Student: The target is a bacterial thioesterase domain-containing protein.

Target sequence: MKELKSSKVLDIRFSEVDSMNVVWHGSYPLYFEDAREKFGEDYGLDYPNYFNHGYFAPLVELNFQYKQPIRYGMHPRIDIIYRPTEAAKVVFDYEIRDPEDERLLATGHSIQVFMDTDYQLVWDNPPFYLEWKKKWNQL

Starting binder: SFELFNEFARELSKLVMRYMDDDDDKVDVDVFLDPGGDMTARIKVESKDPEKIKRVKREVEELLEEYKKRN

This is the structural model for those sequences.
């Protein structure tokens, strides 16, 4: 099974750092969101795609592990990796690294579920998601 | 409820990172939304400053209680 991965260089803003130039305003969920956006651009699995097929895909689990400070002036790369599952869930792992030496700065994990337009939980895989899994050999 | 979960996750991340200003600090955060709409969080903090650990855990509990009331 081929690993589906996207990568993006994060743009650390001065407003996101404290007086010691460390990212402190809890930007990690926003960085993960940016990575999911990039993944959607690369593989066609994102909120516009869900919405166009009649679904919402809200987060129901989020984990992050802070390993080393992210400081202003760094150009960290976030990698997002799709984790296959038979369930009607979208599971991602995240890694944030300094591209200069590849040291690990942070990790994350997220789980989304599907809901229909009546906000009811969808237990079976949406047909479009099964087609997507098949297209990318993630069954 | 999902909007509150996303907001809680962002505010929790802000709170935890406010206190993690040492290169030796380590933080592992999990946030969950169960099918009944209840939010939970699990925090593991490593720091050379034990008062920082105590303060972070207290403030996380307070934040979670605030969001549970709004939910």
């Amino acid at each position: 099974m081929k690993e589906l991965k996207s990568s993006k260089v994060l743009d650390i803003r001065f407003s996101e750092v404290d007086s010691m130039n460390v990212v402190w305003h809890g930007s990690y969920p926003l960085y993960f969101e940016d990575a999911r956006e990039k993944f959607g651009e690369d593989y066609g699995l994102d909120y516009p795609n869900y919405f166009n097929h009649g679904y919402f895909a809200p987060l129901v689990e989020l984990n992050f592990q802070y390993k080393q400070p992210i400081r202003y002036g760094m150009h960290p790369r976030i990698d997002i990796i799709y984790r296959p599952t038979e369930a009607a869930k979208v599971v991602f792992d995240y890694e944030i690294r300094d591209p200069e030496d590849e040291r690990l700065l942070a990790t994350g994990h997220s789980i989304q579920v599907f809901m229909d337009t009546d906000y009811q939980l969808v237990w079976d895989n949406p047909p479009f998601y099964l087609e997507w899994k098949k297209k990318w050999n993630q069954l | 409820s999902f909007e509150l979960f996303n907001e809680f996750a962002r505010e929790l991340s802000k709170l935890v990172m406010r206190y993690m200003d040492d290169d030796d600090d380590k933080v592992d955060v999990d946030v969950f939304l169960d099918p009944g709409g209840d939010m939970t969080a699990r925090i593991k903090v490593e720091s050379k400053d034990p008062e920082k650990i105590k303060r972070v855990k207290r403030e996380v509990e307070e934040l979670l209680e605030e969001y549970k009331k709004r939910n």

All structures and binding outcomes here are predictions from a modeled interface, not measurements.

What happens with lysine in place of the binder's Val31?

Tutor: It is predicted to impair binding severely. Val31, on the binder's first strand, pairs its backbone with target Leu62 and rests against that residue. The mutant has no reliable docked position, plausibly because a charge suits this nonpolar spot poorly. The starting design remains the incumbent.

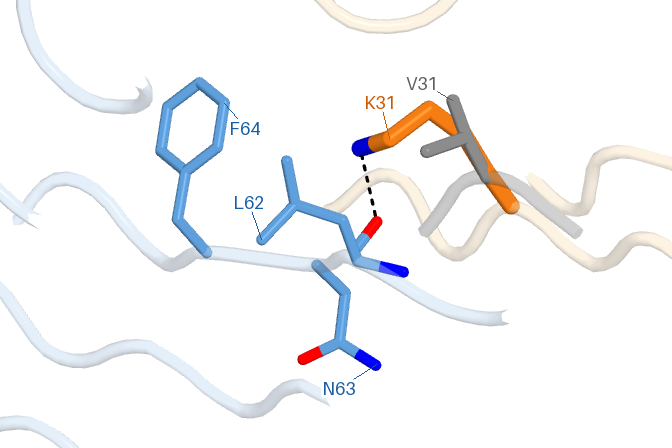
Lysine (orange) in place of binder Val31 (gray), with target Leu62, Asn63 and Phe64 (blue). In every panel, a dashed line is a polar contact in that particular model; a bond that most other predictions lack is treated as absent in the text.

Student: What about serine in place of Phe5 and histidine in place of Ser13, in the binder's first helix?

Tutor: Predicted affinity decreases. Phe5 covers target Leu59, Val60 and Glu61, while Ser13 fits against target Pro29 and Phe64 and hydrogen-bonds to the backbone of Gly26. The mutant cannot be placed confidently; lost nonpolar surface or crowding could be responsible.

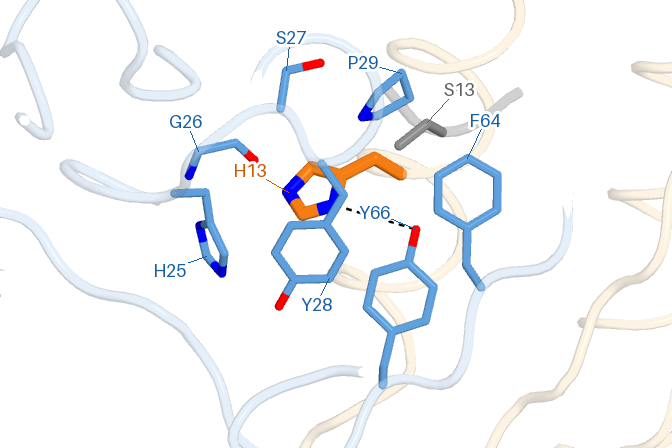
Histidine in place of binder Ser13, with target Gly26, Pro29 and Phe64.

Student: And phenylalanine in place of Asn6, with valine in place of Ala9?

Tutor: The pair is predicted to be tolerated, without gain, so neither is kept. Both helix positions go from grazing the target to lying against its Pro29, with Phe6 also meeting target Leu59 and Val9 target Leu62. Binder Phe5, however, loses target Glu61.

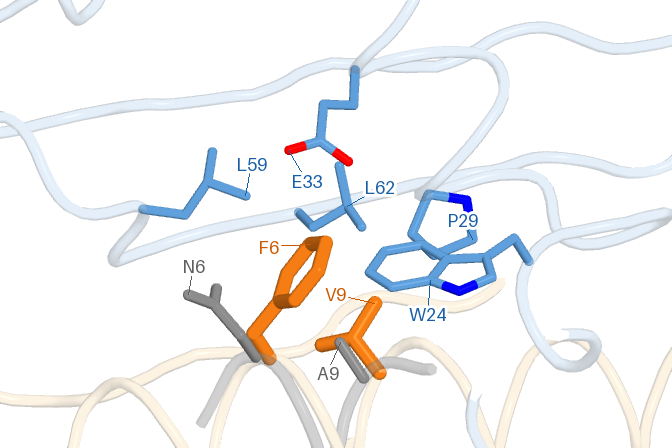
Phenylalanine and valine in place of binder Asn6 and Ala9, with target Pro29, Leu59 and Leu62.

Student: Glutamate in place of Arg10, and arginine in place of Ser13?

Tutor: This mutant is predicted to bind more weakly. In the incumbent, Arg10 lies across target Pro29 and Leu30, with Ser13 close against the neighboring target loop. No dependable complex emerges for the mutant. Arginine may be too large at 13, though its effect is not isolated.

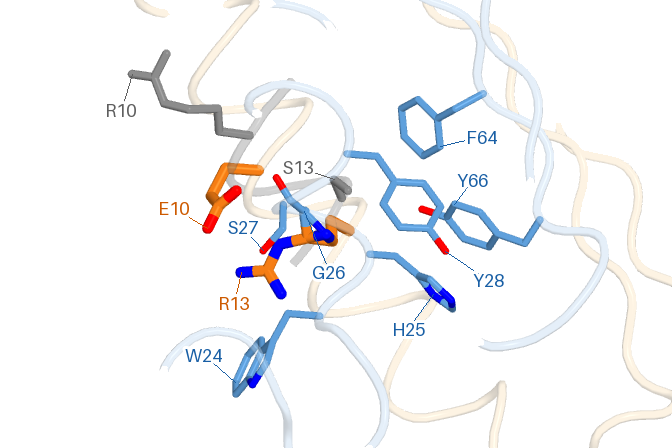
Glutamate and arginine in place of binder Arg10 and Ser13, with target Gly26, Ser27 and Phe64.

Student: What does threonine do in place of Asp21?

Tutor: Predicted affinity is essentially unchanged, and the incumbent stays. This loop position trades a glancing contact with target Met20 for one with target Arg71, and binder Lys14 leaves target Gly26.

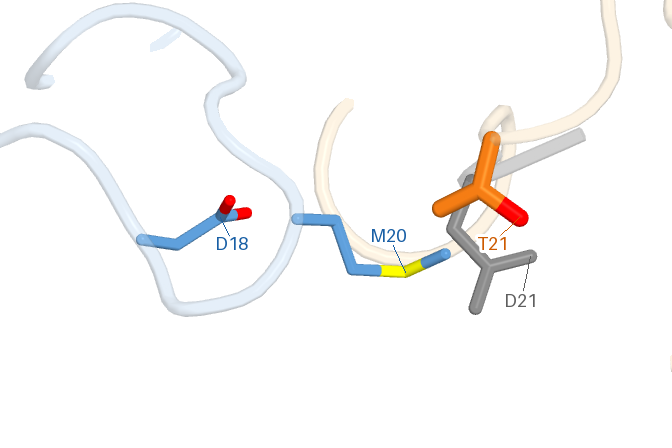
Threonine in place of binder Asp21, with target Asp18 and Met20.

Student: And valine in place of Asp21?

Tutor: That is predicted to improve binding greatly, and it becomes the incumbent. Where Asp21 only brushes the target, the backbones of binder Val21 and Asp22 now hydrogen-bond to target Tyr66, although Lys14 again leaves target Gly26. Threonine also removes the charge, so valine's wholly nonpolar side chain may be what settles the loop.

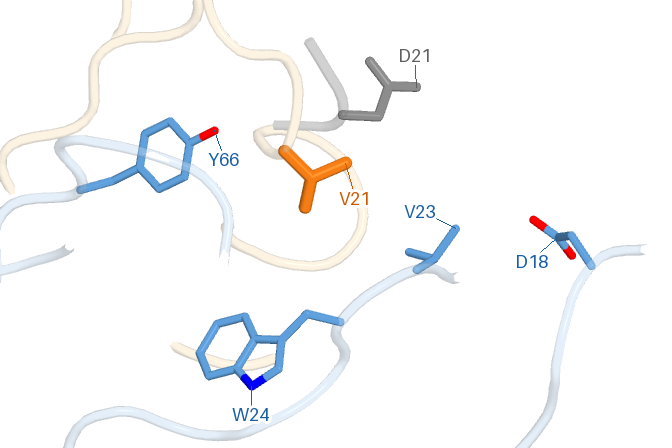
Valine in place of binder Asp21, with target Val23, Trp24 and Tyr66.

Student: How about proline in place of Asp22, with methionine in place of Val31?

Tutor: They are expected to reduce affinity sharply. Pro22 meets target Pro69 but gives up the bond to target Tyr66. Met31 keeps its strand pairing and reaches target Phe64, yet the binder shifts, and its Phe5 loses target Val60 and Glu61. Either mutation could drive that shift.

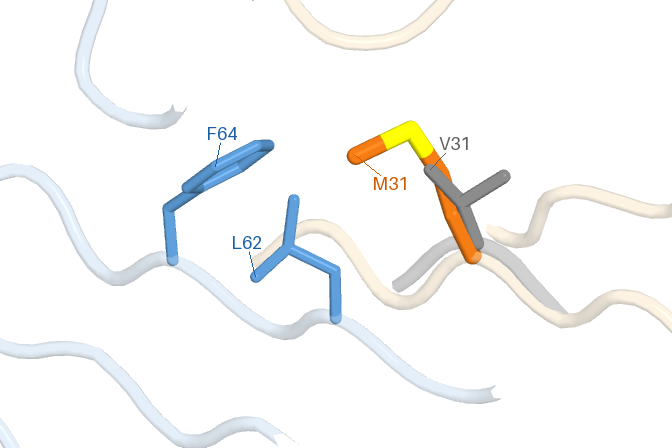
Methionine in place of binder Val31, with target Leu62 and Phe64.

Student: Methionine in place of Leu33?

Tutor: Predicted affinity decreases steeply. Met33 keeps the backbone pairing with target Val60 and adds packing there. Elsewhere, binder Ser13 loses its bond to the backbone of target Tyr28, and binder Arg18 replaces Met17 against target Trp24. These changes do not readily explain so large a drop.

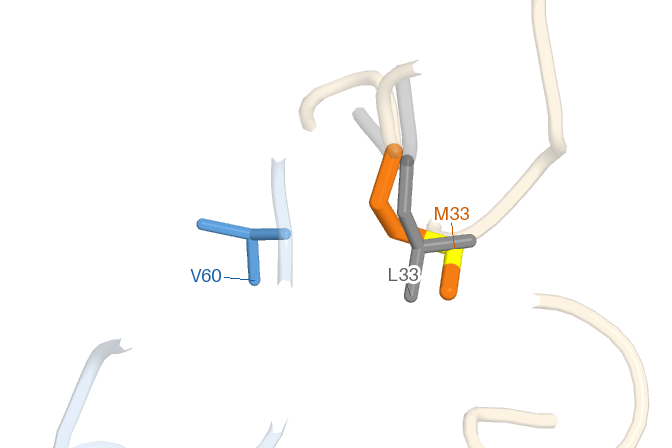
Methionine in place of binder Leu33, with target Val60.

Student: Glutamate in place of Val27, with phenylalanine in place of Val31?

Tutor: That combination is predicted to be very damaging. The valines pair with target Tyr66 and Leu62, respectively, and the mutant finds no convincing binding position. A charge beside the tyrosine ring, or a rigid ring at 31, may disrupt the strand pairing.

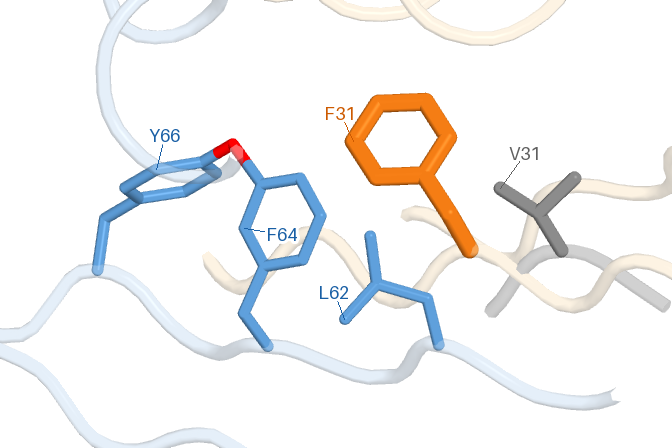
Phenylalanine in place of binder Val31, with target Leu62, Phe64 and Tyr66.

Student: What of leucine in place of Arg10 and tryptophan in place of Val21?

Tutor: The mutant is predicted to bind far more weakly. Position 10 moves from target Pro29 and Leu30 to Gly26. Trp21 only skims target Pro69 and Arg71, and binder positions 21 and 22 lose their backbone bonds to target Tyr66. Perhaps the loop cannot accommodate tryptophan, but leucine may contribute.

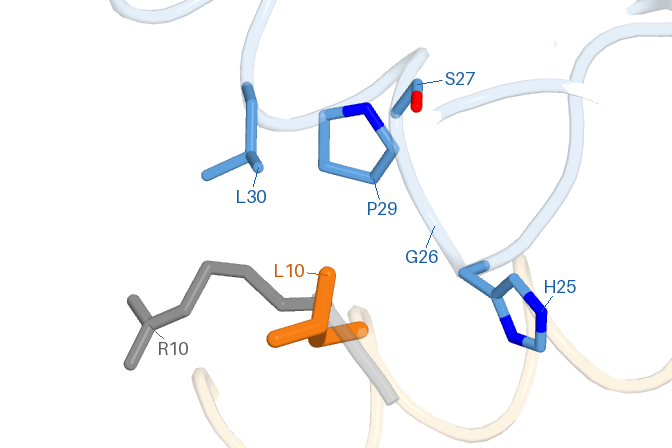
Leucine in place of binder Arg10, with target Gly26, Pro29 and Leu30.

Student: Arginine in place of Asn6, and glutamate in place of Asp22?

Tutor: These are expected to enhance affinity, and both join the incumbent. Asn6 hardly reaches target Leu59, whereas the long, positive Arg6 forms a salt bridge with target Glu33. Glu22 retains the backbone bond to target Tyr66, and binder Val21 gains target Val23. The salt bridge is a plausible cause, though neither mutation appears alone.

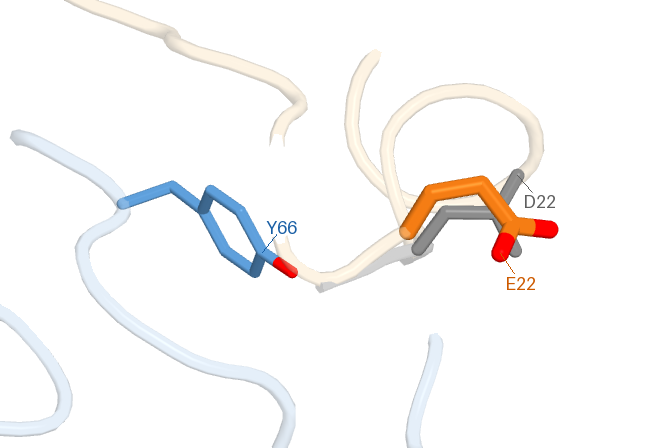
Glutamate in place of binder Asp22, with target Tyr66.

Student: Suppose there is valine in place of Ala9, methionine in place of Val21, isoleucine in place of Asp25 and phenylalanine in place of Val27?

Tutor: Together they are predicted to impair binding heavily. Ala9 and Asp25 have little target contact, but Val21 touches target Val23, and Val27 sits against target Phe64 and Tyr66. Larger residues may crowd those sites, but the mutant's placement is too uncertain to say.

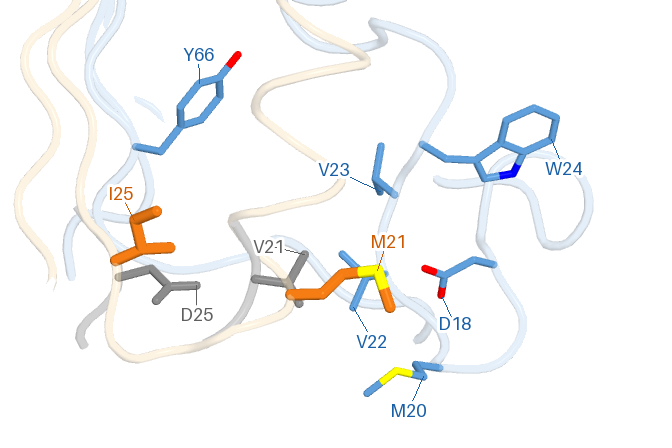
Methionine and isoleucine in place of binder Val21 and Asp25, with target Val23, Trp24 and Tyr66.

Student: Alanine in place of Val27?

Tutor: It is predicted to be tolerated, with no gain to displace the incumbent. Packing against target Phe64 and Tyr66 disappears, while the backbone pairing with Tyr66 survives. That suggests the backbone matters more here than valine's bulk.

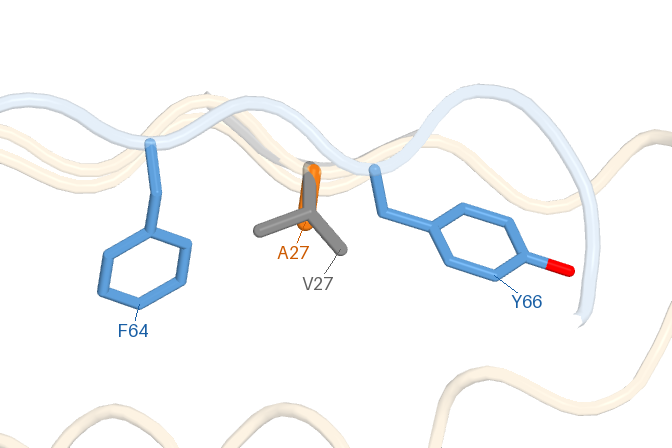
Alanine in place of binder Val27, with target Phe64 and Tyr66.

Student: Glycine in place of Met17, with histidine in place of Val31?

Tutor: Predicted affinity decreases greatly. Met17 nestles among target Trp24, His25, Tyr28 and Tyr66, rings that glycine scarcely reaches, and binder Glu22 loses its bond to that Tyr66. His31 preserves the contacts with target Leu62, so the emptied aromatic site seems the likelier cause.

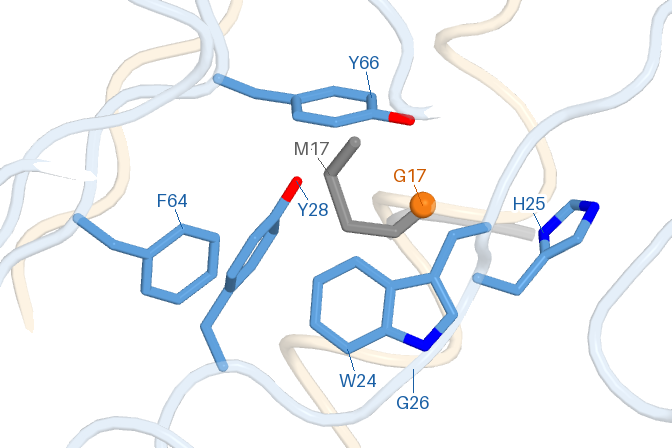
Glycine in place of binder Met17, with target Trp24, His25, Tyr28 and Tyr66.

Student: And glycine in place of Met17, with asparagine in place of Asp30?

Tutor: This too is predicted to be highly damaging. Asn30 contacts target Asn63 just as aspartate does, while the aromatic packing and binder Glu22's bond are lost again. The shared glycine is the likely culprit, and it may also loosen the helix.

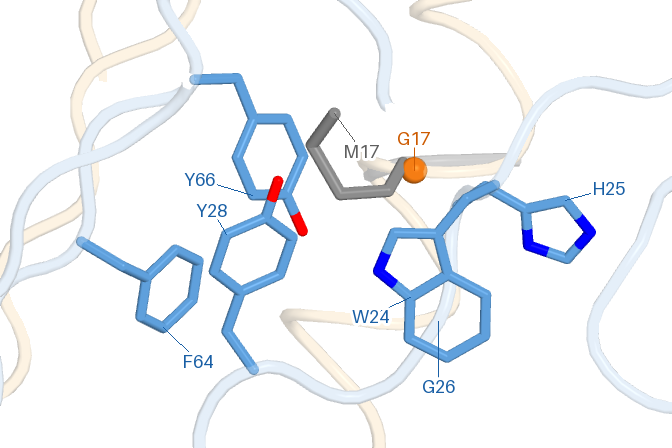
Glycine in place of binder Met17, beside target Trp24, Tyr28, Phe64 and Tyr66.

Student: What about isoleucine in place of Arg10, alanine in place of Val27, leucine in place of Val31 and glutamate in place of Arg42?

Tutor: This mutant is predicted to bind more tightly and becomes the incumbent. Ile10 keeps a backbone bond to target Ser27 and adds nonpolar contact with target Leu30. Ala27 and Leu31 retain their strand pairing; Ala27 gives up target Phe64, while Leu31 moves its packing there from target Leu62. Position 42, on the second strand, has no consistent target contact either way.

Binder Ala9, Leu12 and Ser13 also gain contacts with target Pro29, Phe64 and Tyr66, respectively, though binder Val21 and Glu22 lose theirs with target Val23 and Tyr66. A better-seated helix may explain the gain, but no single mutation can take the credit.

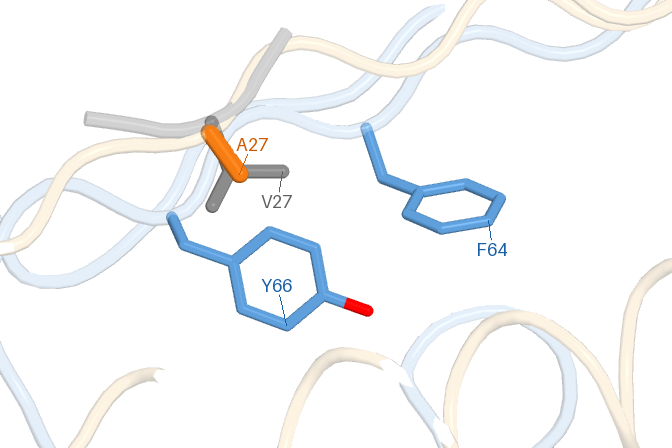
Alanine in place of binder Val27, beside target Phe64 and Tyr66.

Student: Asparagine in place of Asp30, by itself?

Tutor: Predicted affinity holds about level, so Asp30 stays. Either residue hydrogen-bonds to target Asn63, and asparagine adds some packing there. The charge seems dispensable, which further implicates Gly17 in the earlier pairing.

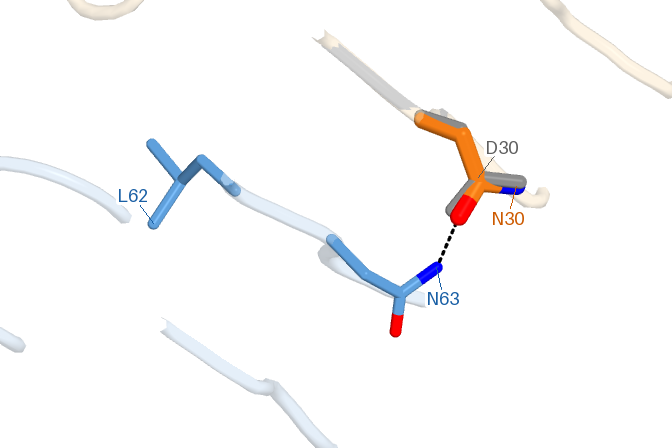
Asparagine in place of binder Asp30, with target Leu62 and Asn63.

Student: Glutamate in place of Asp23?

Tutor: It is expected to leave affinity much the same and is not kept. Both acids form a salt bridge with target Arg71. The longer one also touches target Pro69, but binder Val21 loses its backbone bond to that arginine.

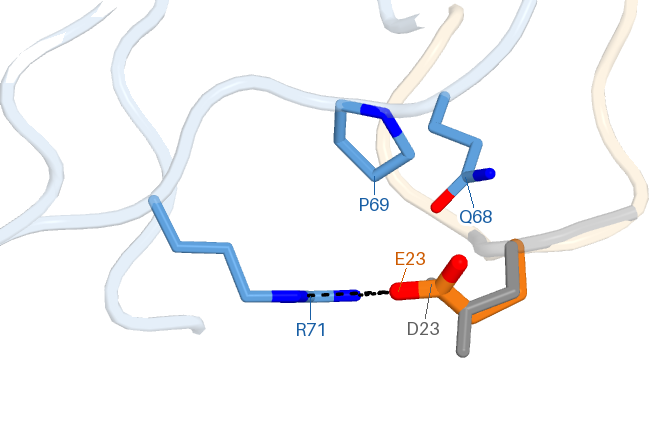
Glutamate in place of binder Asp23, with target Pro69 and Arg71.

Student: Methionine in place of Phe2?

Tutor: The mutation is predicted to be neutral, so the incumbent stands. Met2 covers target Pro58 and Met115 as phenylalanine does, and also reaches target Tyr119. This patch appears to accept either nonpolar side chain.

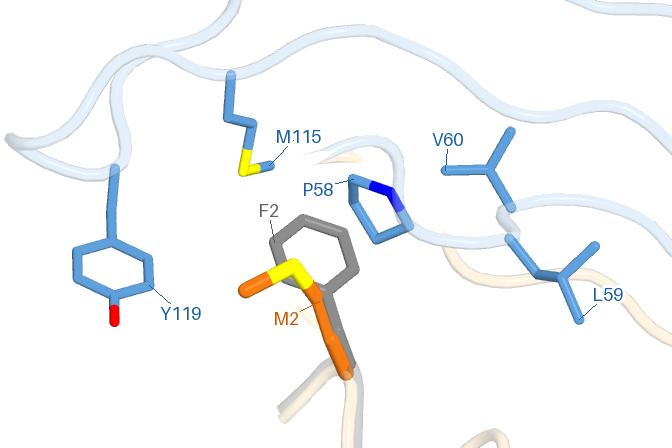
Methionine in place of binder Phe2, with target Pro58, Met115 and Tyr119.

Student: Which design comes out best overall?

Tutor: The present incumbent, which is predicted to bind far more tightly than the start. Its new residues are Arg6, Ile10, Val21, Glu22, Ala27, Leu31 and Glu42.

Final binder: SFELFREFAIELSKLVMRYMVEDDDKADVDLFLDPGGDMTAEIKVESKDPEKIKRVKREVEELLEEYKKRN

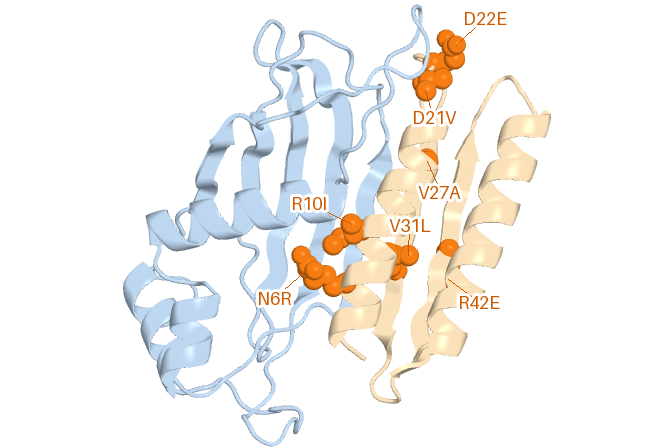
The final complex, with the target pale blue, the binder pale orange and side chains that differ from the start as orange spheres.

Student: What does this target want from a binder?

Tutor: The predictions favor a strand whose positions 27, 29, 31 and 33 pair with the backbones of target Tyr66, Phe64, Leu62 and Val60. They support alanine or valine at 27, aspartate or asparagine at 30, valine or leucine at 31, and leucine at 33.

On the binder's helix, they favor nonpolar residues at 2 and 5, a small serine at 13, and methionine at 17 among the target's aromatic rings. Arg6 facing target Glu33 and Ile10 against target Leu30 each belong to combinations predicted to be advantageous. In the loop, valine at 21 gives the clearest predicted gain from a single mutation, and either acid at 23 suits target Arg71.

The predictions argue against lysine at 31 and methionine at 33. With less certainty, because these come only in combinations, they also disfavor glycine at 17, serine at 5, large residues at 13 or 21, proline at 22, charge or bulk at 27, and methionine or rings at 31.